The target is alkaline shock protein 23, from Bacillota.

Target sequence: MADNREYVTHPEELGTINISEDVVAAIAAGAAVEVEGVSGLVYGTNTNVHEMLSKKNISKGIKIDIGEDSVAIDVFIMVRFGCPIAEIARSVQDAVSAAVENMTELKVSCVNVHVGGVSFDKAE

Starting minibinder sequence: PPNFDIKAFALEEFKTDDPNITLIPEVLKETPNFVILVLTLEVKDDDDDDPDNITTFTIEIVHPGPAYEIVPRIRRVLRIFRYIRWLERR

Co-folded model of the target and the binder:
Amino acid sequence: MADNREYVTHPEELGTINISEDVVAAIAAGAAVEVEGVSGLVYGTNTNVHEMLSKKNISKGIKIDIGEDSVAIDVFIMVRFGCPIAEIARSVQDAVSAAVENMTELKVSCVNVHVGGVSFDKAE
Amino acid sequence: PPNFDIKAFALEEFKTDDPNITLIPEVLKETPNFVILVLTLEVKDDDDDDPDNITTFTIEIVHPGPAYEIVPRIRRVLRIFRYIRWLERR
Repeated sequence: MADNREYVTHPEELGTINISEDVVAAIAAGAAVEVEGVSGLVYGTNTNVHEMLSKKNISKGIKIDIGEDSVAIDVFIMVRFGCPIAEIARSVQDAVSAAVENMTELKVSCVNVHVGGVSFDKAE
Repeated sequence: PPNFDIKAFALEEFKTDDPNITLIPEVLKETPNFVILVLTLEVKDDDDDDPDNITTFTIEIVHPGPAYEIVPRIRRVLRIFRYIRWLERR
């Protein structure tokens, strides 16, 4: 087990549940891709690929920054052509924040949405 | 119950028929009033036969109490792992 694996602590009932960064990223990625207008996550974000055993990573396009009792989440998305980018970004912020908080009860300090490009869902 | 088997409970509660999804419970410490339990979800790509192609997700529970009181925390972790399993299967 790597010493630098990062966890987010949920202080509750005199005990803790320590959730690894990969879990939070998976939840965030799942929420983001369900937002209408999001065609996918941008490949090749700053997600560390140092562990070769993690070839299939559904959290690609997610960066987690762990604070004292909260998380900041960066989401890198591709948006479908013709869709209102600002509304999609807000919907992604809301969906990711709600999913992470509901599933983990962690506080989400912010969700930063980065639009890496536009995709076409019909002929081009 | 005075002989609560944490690992057996977690495995039974998360049992799955998907050979590519494995729950690995590990009790790092257990005293009468303190438990450290690590739950790891391993997701294997069912593409062609690379045994090193495993994605892992880990949650640690630090529980200052008797083992049988850990159940709600285990169930919460397993709900998260079921959601991840669903994401990986689609």

All structures and changes in binding described here come from computation, and none has been measured.

## Mutant 1: Asp52Glu and Arg79Leu

If the binder carried Asp52Glu and Arg79Leu, would its predicted binding get stronger? No, it would weaken, so the starting design remains the baseline.

Binder loop position 52 has no lasting contact with the target as either acid. On the binder's second helix, Arg79 grazes target Asn102 and Met103, while leucine grazes only Met103. These marginal contacts do little to explain the decline, and neither substitution can be blamed alone.

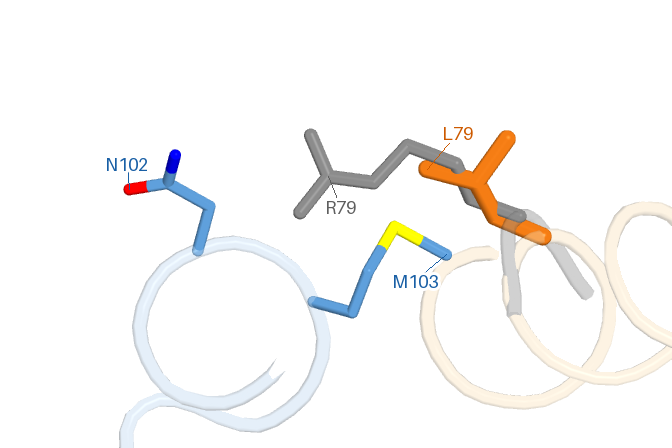
Arg79Leu is shown near target Asn102 and Met103, with the old side chain in gray, the new one in orange and target residues in blue. Here and below, any dashes link polar atoms that lie close in one sampled model; the text follows the consensus of the predictions, so the two can differ.

## Mutant 2: Ile59Leu

Is Ile59Leu tolerated without loss of affinity? No, affinity is predicted to fall.

On the binder's third strand, Ile59 rests against target Ile19 and Val23, and leucine keeps the same partners. The two side chains are equal in size but branch at different points, so isoleucine may fit this hydrophobic patch more closely or support the strand better.

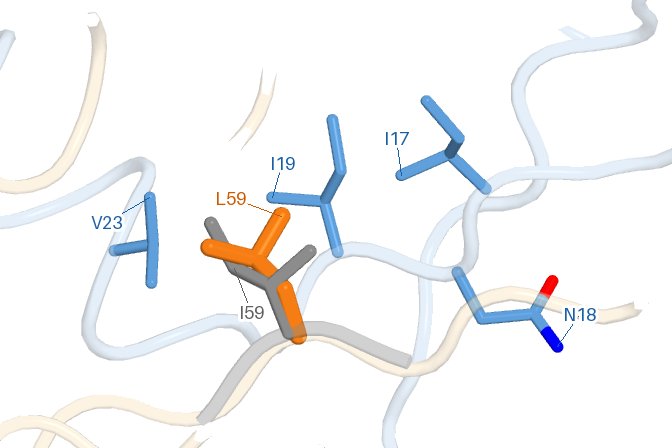
Ile59Leu is shown with target Ile17, Asn18, Ile19 and Val23.

## Mutant 3: Ile59Leu and Arg73Ala

If you tried Ile59Leu together with Arg73Ala, what would you anticipate? A decline in predicted binding relative to the baseline.

Binder Leu59 again meets target Ile19 and Val23, and position 73, on the second helix, touches target Ile17 as either arginine or alanine. Binder His63 gains packing and a hydrogen bond at target Leu14, while binder Pro64 loses target Gly15. Ile59Leu is unfavorable by itself, so the effect of Arg73Ala is unclear.

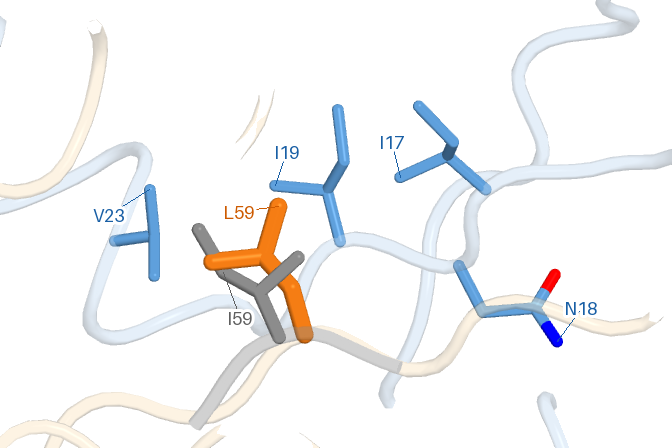
The Ile59Leu substitution of this pair appears beside target Ile17, Asn18, Ile19 and Val23.

## Mutant 4: Arg90Ala

What is the predicted effect of Arg90Ala on binding? Negative.

Arg90, the binder's C-terminal residue, forms a salt bridge with Glu34 on a target helix. Alanine is short and uncharged and makes no persistent contact, so the lost charge pair is the likely cost.

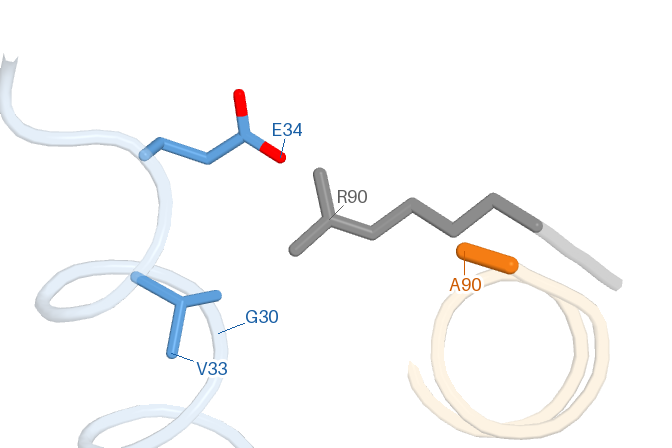
Arg90Ala is shown near target Gly30, Val33 and Glu34.

## Mutant 5: Asn53Asp

How would you describe the impact of Asn53Asp on predicted binding? Negligible, most likely, and the baseline stays.

Asn53, in a binder loop, only brushes target Lys55 and Lys56. Aspartate forms a salt bridge with that Lys56, while binder Arg76 loses its packing against target Glu105. A charge pair between two loops may offer little once flexibility and competition from water are paid for.

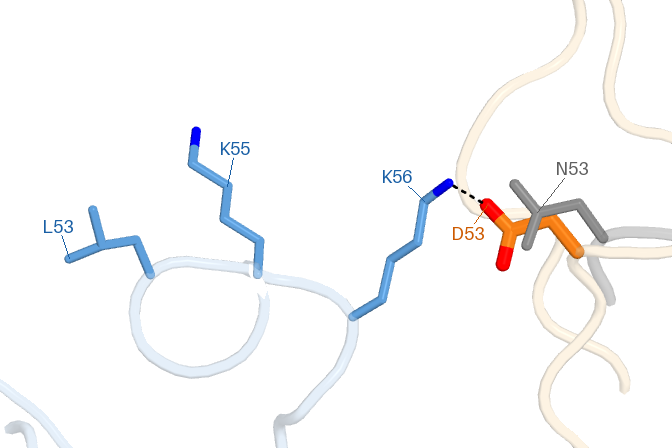
Asn53Asp appears alongside target Leu53, Lys55 and Lys56.

## Mutant 6: Leu87Arg

Which tag fits Leu87Arg: better, worse or tie? Worse, with a large drop in predicted binding.

Leu87, on the binder's second helix, lies against target Gly30. Arginine keeps that contact and adds a salt bridge to target Glu34, so the contacts alone do not explain the drop. Possibly the shallow spot that glycine leaves on the target helix suits a nonpolar cover much better than a long, charged one.

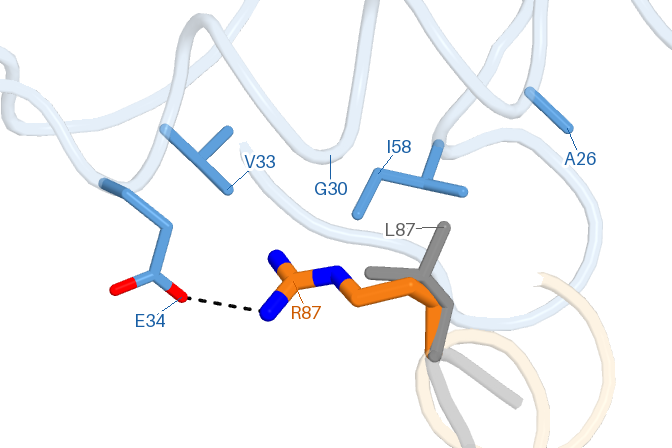
Leu87Arg is shown with target Ala26, Gly30, Val33, Glu34 and Ile58.

## Mutant 7: Val62Leu

Would a binder carrying Val62Leu hold the target more tightly? No, predicted binding would stay about the same, and valine is retained.

Position 62, on the binder's third strand, hydrogen-bonds to target Thr16 backbone to backbone with either residue. That bond does not involve the side chain, which probably explains the tolerance. A salt bridge also appears between binder Arg73 and target Glu12, without evident benefit.

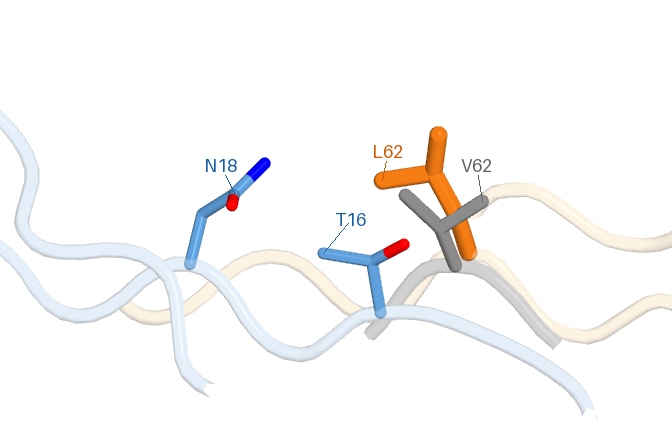
Val62Leu is drawn next to target Thr16 and Asn18.

## Mutant 8: Arg90Lys

Can the binder take Arg90Lys without losing affinity? Yes, modelled affinity is essentially unchanged, so the baseline keeps arginine.

Lysine preserves the salt bridge from the binder's terminus to target Glu34, and binder Arg73 gains a hydrogen bond to the backbone of target Gly15. Set beside Arg90Ala, this suggests that positive charge matters more here than arginine's particular shape.

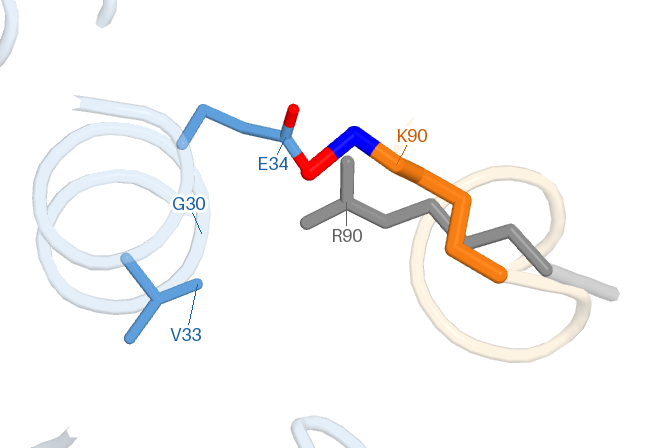
Arg90Lys appears with target Gly30, Val33 and Glu34.

## Mutant 9: Arg90Val

What outcome would you expect from Arg90Val? A decline in computed binding.

Valine gives up the salt bridge to target Glu34 and finds no stable partner, although binder Asp45 now touches target Lys55. As with alanine, a nonpolar side chain seems unable to replace the charge pair.

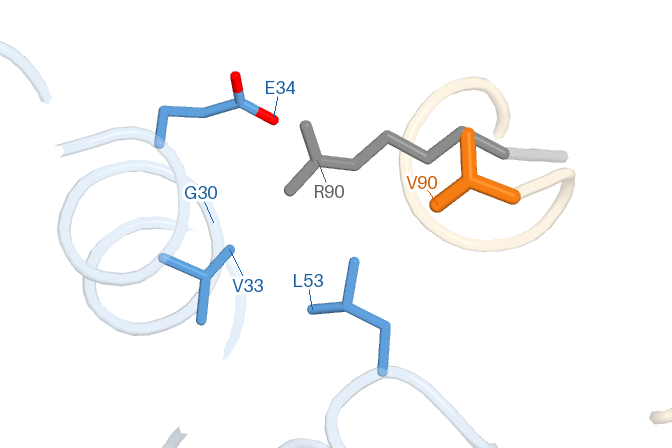
Arg90Val is shown near target Gly30, Val33, Glu34 and Leu53.

## Mutant 10: Glu88Arg

What verdict sums up the predicted effect of Glu88Arg on binding? Neutral.

Glu88, on the binder's second helix, has no regular partner in the target. With arginine, a backbone hydrogen bond links this position to target His50, while binder Ile84 loses contact with target Val23. The gain and loss may offset each other, and the substitution is not carried forward.

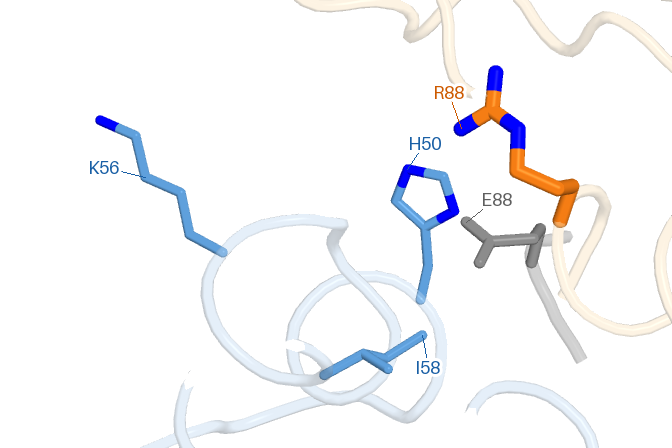
Glu88Arg is drawn with target His50, Lys56 and Ile58.

## Mutant 11: Ile84Ala

How would you rate the impact of Ile84Ala on modelled binding? Strongly negative, most likely.

Ile84 reaches from the binder's second helix to Val23 and Ala26 on a target helix. Alanine only skims that Ala26, and binder Ile80 also loses contact with target Thr104. Removing so much hydrophobic bulk probably leaves a gap between the helices and loosens the packing nearby.

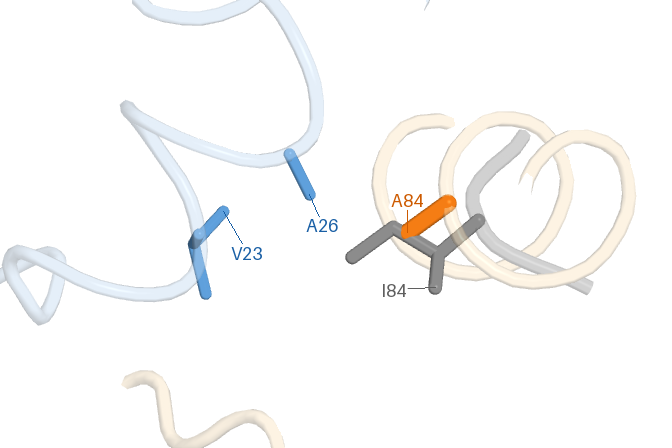
Ile84Ala is shown opposite target Val23 and Ala26.

## Mutant 12: Asp45Leu and Arg90Glu

Is Asp45Leu with Arg90Glu better, worse or a tie? A tie in predicted binding, so neither is kept.

Binder Glu90 loses the salt bridge to target Glu34 and only grazes target Val49, and binder Ile84 loses target Val23. Meanwhile binder loop position 45 goes from brushing target Lys56 to packing against target His50, Leu53 and Ser54, and binder Glu88 also meets that Leu53. The new packing may compensate for the lost charge pair, though neither substitution is tested alone.

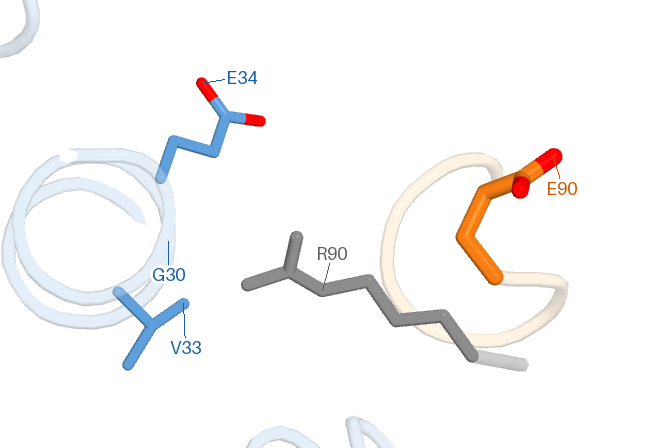
Arg90Glu appears near target Gly30, Val33 and Glu34.

## Mutant 13: Ile84Met and Arg90Asn

If the binder carried Ile84Met and Arg90Asn, would binding strengthen? No, it is predicted to weaken instead.

On the binder's helix, Met84 keeps target Val23 but loses target Ala26. At its terminus, Asn90 trades the salt bridge with target Glu34 for a faint contact with target Val49. The lost bridge could account for the decline, which leaves methionine's contribution uncertain.

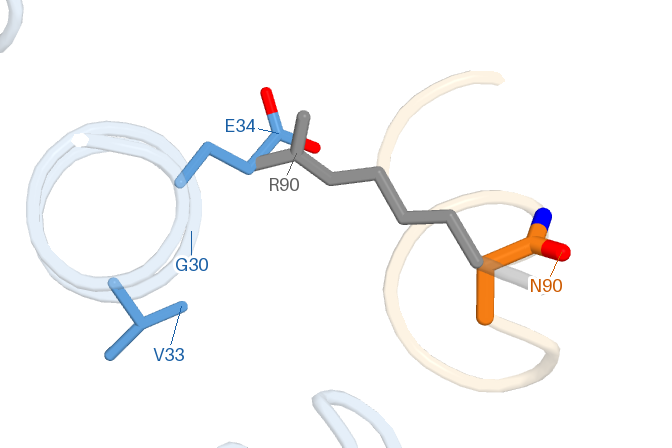
Arg90Asn is drawn beside target Gly30, Val33 and Glu34.

## Mutant 14: Asp50Ile and Phe57Trp

Are Asp50Ile and Phe57Trp tolerated without loss of affinity? No, computed affinity drops.

Binder loop position 50 loses its salt bridge to target Lys55. On the third strand, Trp57 keeps phenylalanine's contacts with target Asp22 and Val23 and extends to target Ala26 and Lys55. Binder Thr55 and Thr56 also engage that lysine, but binder Thr58 loses its backbone pairing with target Ser20, and binder Ile84 loses target Val23. The missing salt bridge, a strand disturbed by the larger ring, or both may outweigh the added contacts.

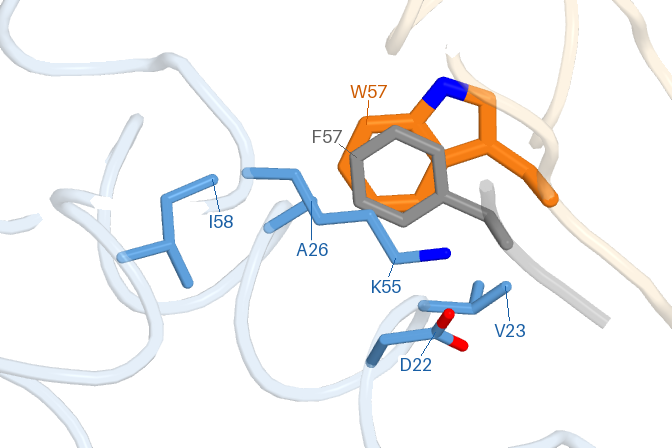
Phe57Trp is shown with target Asp22, Val23, Ala26, Lys55 and Ile58.

## Mutant 15: Glu12Ser and Phe57Tyr

If you tried Glu12Ser and Phe57Tyr in the binder, what would you anticipate? An improvement in predicted binding, and both enter the baseline.

Position 12, on the binder's first helix, has no lasting target contact before or after. Binder Tyr57 lies against target Asp22 and Val23 just as phenylalanine does. Elsewhere, binder Arg73 gains a salt bridge with the target's own Glu12, and binder Ile80 loses target Thr104. Tyrosine's hydroxyl may suit the polar surroundings of Asp22, but the contacts do not settle which substitution helps.

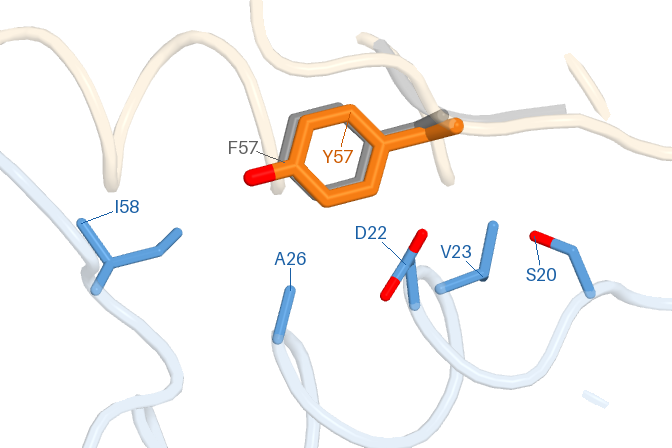
Phe57Tyr appears with target Ser20, Asp22, Val23, Ala26 and Ile58.

## Mutant 16: Tyr57Met and Arg73Val

What is the predicted effect of Tyr57Met with Arg73Val on the new baseline's binding? Negative.

Binder Met57 still touches target Asp22 and Val23, while binder Val73 exchanges the salt bridge to target Glu12 for packing against target Ile17. Among other shifts, binder Pro64 lets go of target Leu14 and Gly15 as binder His63 takes up that leucine. Losing the aromatic ring, the positive charge or both could be responsible.

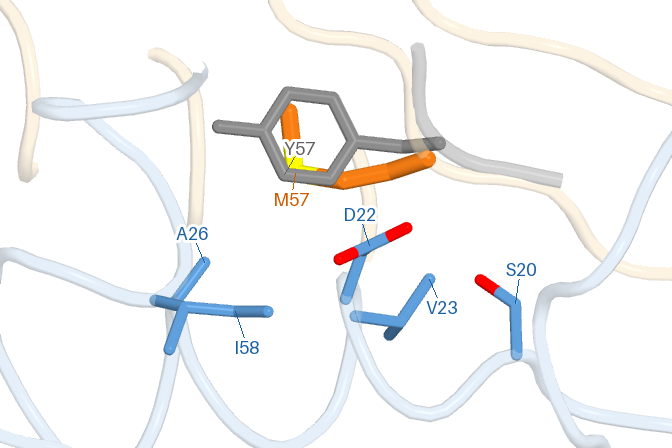
Tyr57Met is drawn among target Ser20, Asp22, Val23, Ala26 and Ile58.

## Mutant 17: Ile84Leu and Glu88Asp

How would you describe the impact of Ile84Leu and Glu88Asp on computed binding? Probably negligible, and the baseline is unchanged.

On the binder's second helix, Leu84 preserves the packing against target Val23 and Ala26. The shorter Asp88 loses the contact that Glu88 makes with target Ile58 in this baseline. Binder Arg73, Arg79 and Ile80 gain packing against target Ile17, Met103 and Thr104, respectively. Leucine appears to supply the bulk that alanine lacks at position 84.

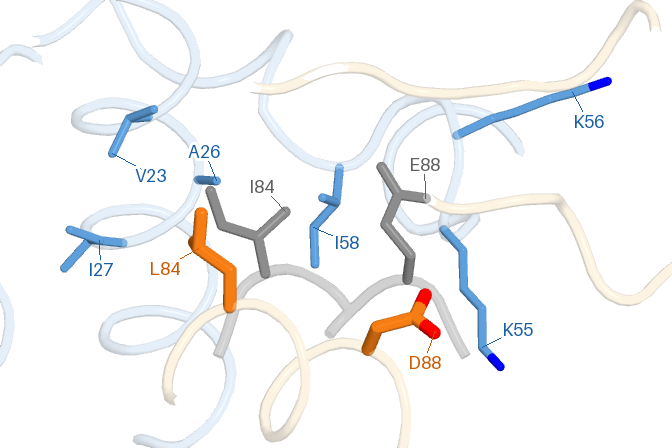
Ile84Leu and Glu88Asp are shown with target Val23, Ala26, Ile27, Lys55, Lys56 and Ile58.

## Mutant 18: Thr58Pro

Would you tag Thr58Pro as better, worse or a tie? Better in predicted binding, and it joins the baseline.

On the binder's third strand, Thr58 touches target Tyr7 and hydrogen-bonds through its backbone to target Ser20. Proline keeps these interactions and adds packing against target Met1, Arg5 and Ser20. Binder Thr56 gains a hydrogen bond to that Arg5, while binder Arg73 swaps its salt bridge for packing against target Glu12 and Ile17.

Proline often disrupts strands because it has no amide hydrogen to donate. Here the bonding presumably uses its carbonyl, leaving the ring free to nestle against the target's N-terminal segment.

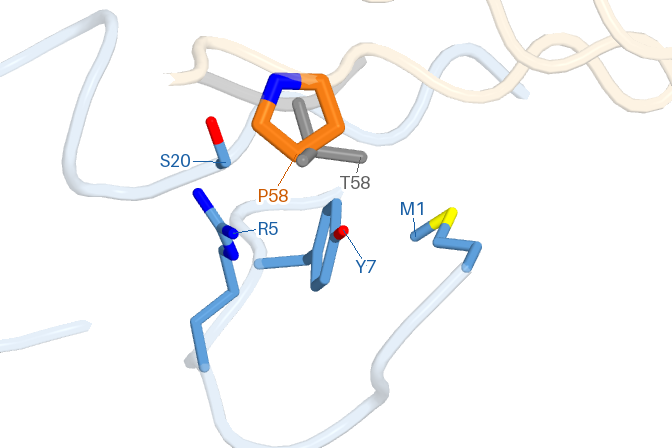
Thr58Pro is shown with target Met1, Arg5, Tyr7 and Ser20.

## What the target wants from a binder

The best design carries Glu12Ser, Phe57Tyr and Thr58Pro, and is predicted to bind far better than the starting one, with a confidently modelled interface.

Final sequence: PPNFDIKAFALSEFKTDDPNITLIPEVLKETPNFVILVLTLEVKDDDDDDPDNITTYPIEIVHPGPAYEIVPRIRRVLRIFRYIRWLERR

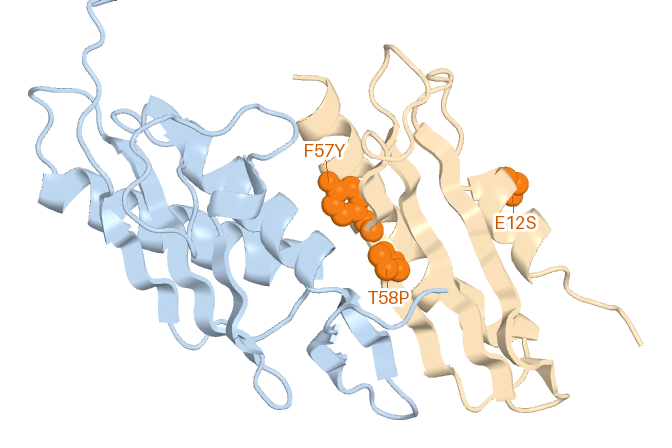
The whole final complex is shown with the target in pale blue, the binder in pale orange and the side chains that differ from the start as orange spheres.

The predictions favor a binder strand whose positions 58, 60 and 62 pair with the backbone of target Ser20, Asn18 and Thr16. Along it, they prefer proline to threonine at 58 and isoleucine to leucine at 59, and accept valine or leucine at 62. Tyrosine or phenylalanine seems to suit 57, though every substitution there comes with a second change.

On the binder's second helix, they favor hydrophobic side chains: isoleucine or leucine at 84 against target Val23, and leucine at 87 over target Gly30. Binder Ile80 and Tyr83 extend this surface to target Met103, and binder Arg76 pairs with target Glu12 and Glu105, but these positions are not varied. At binder position 90, arginine or lysine is favored opposite target Glu34.

The predictions argue most strongly against shrinking binder position 84 to alanine or placing arginine at 87. They also disfavor giving up the positive charge at 90 without compensation, and they caution against assuming that an added salt bridge will help.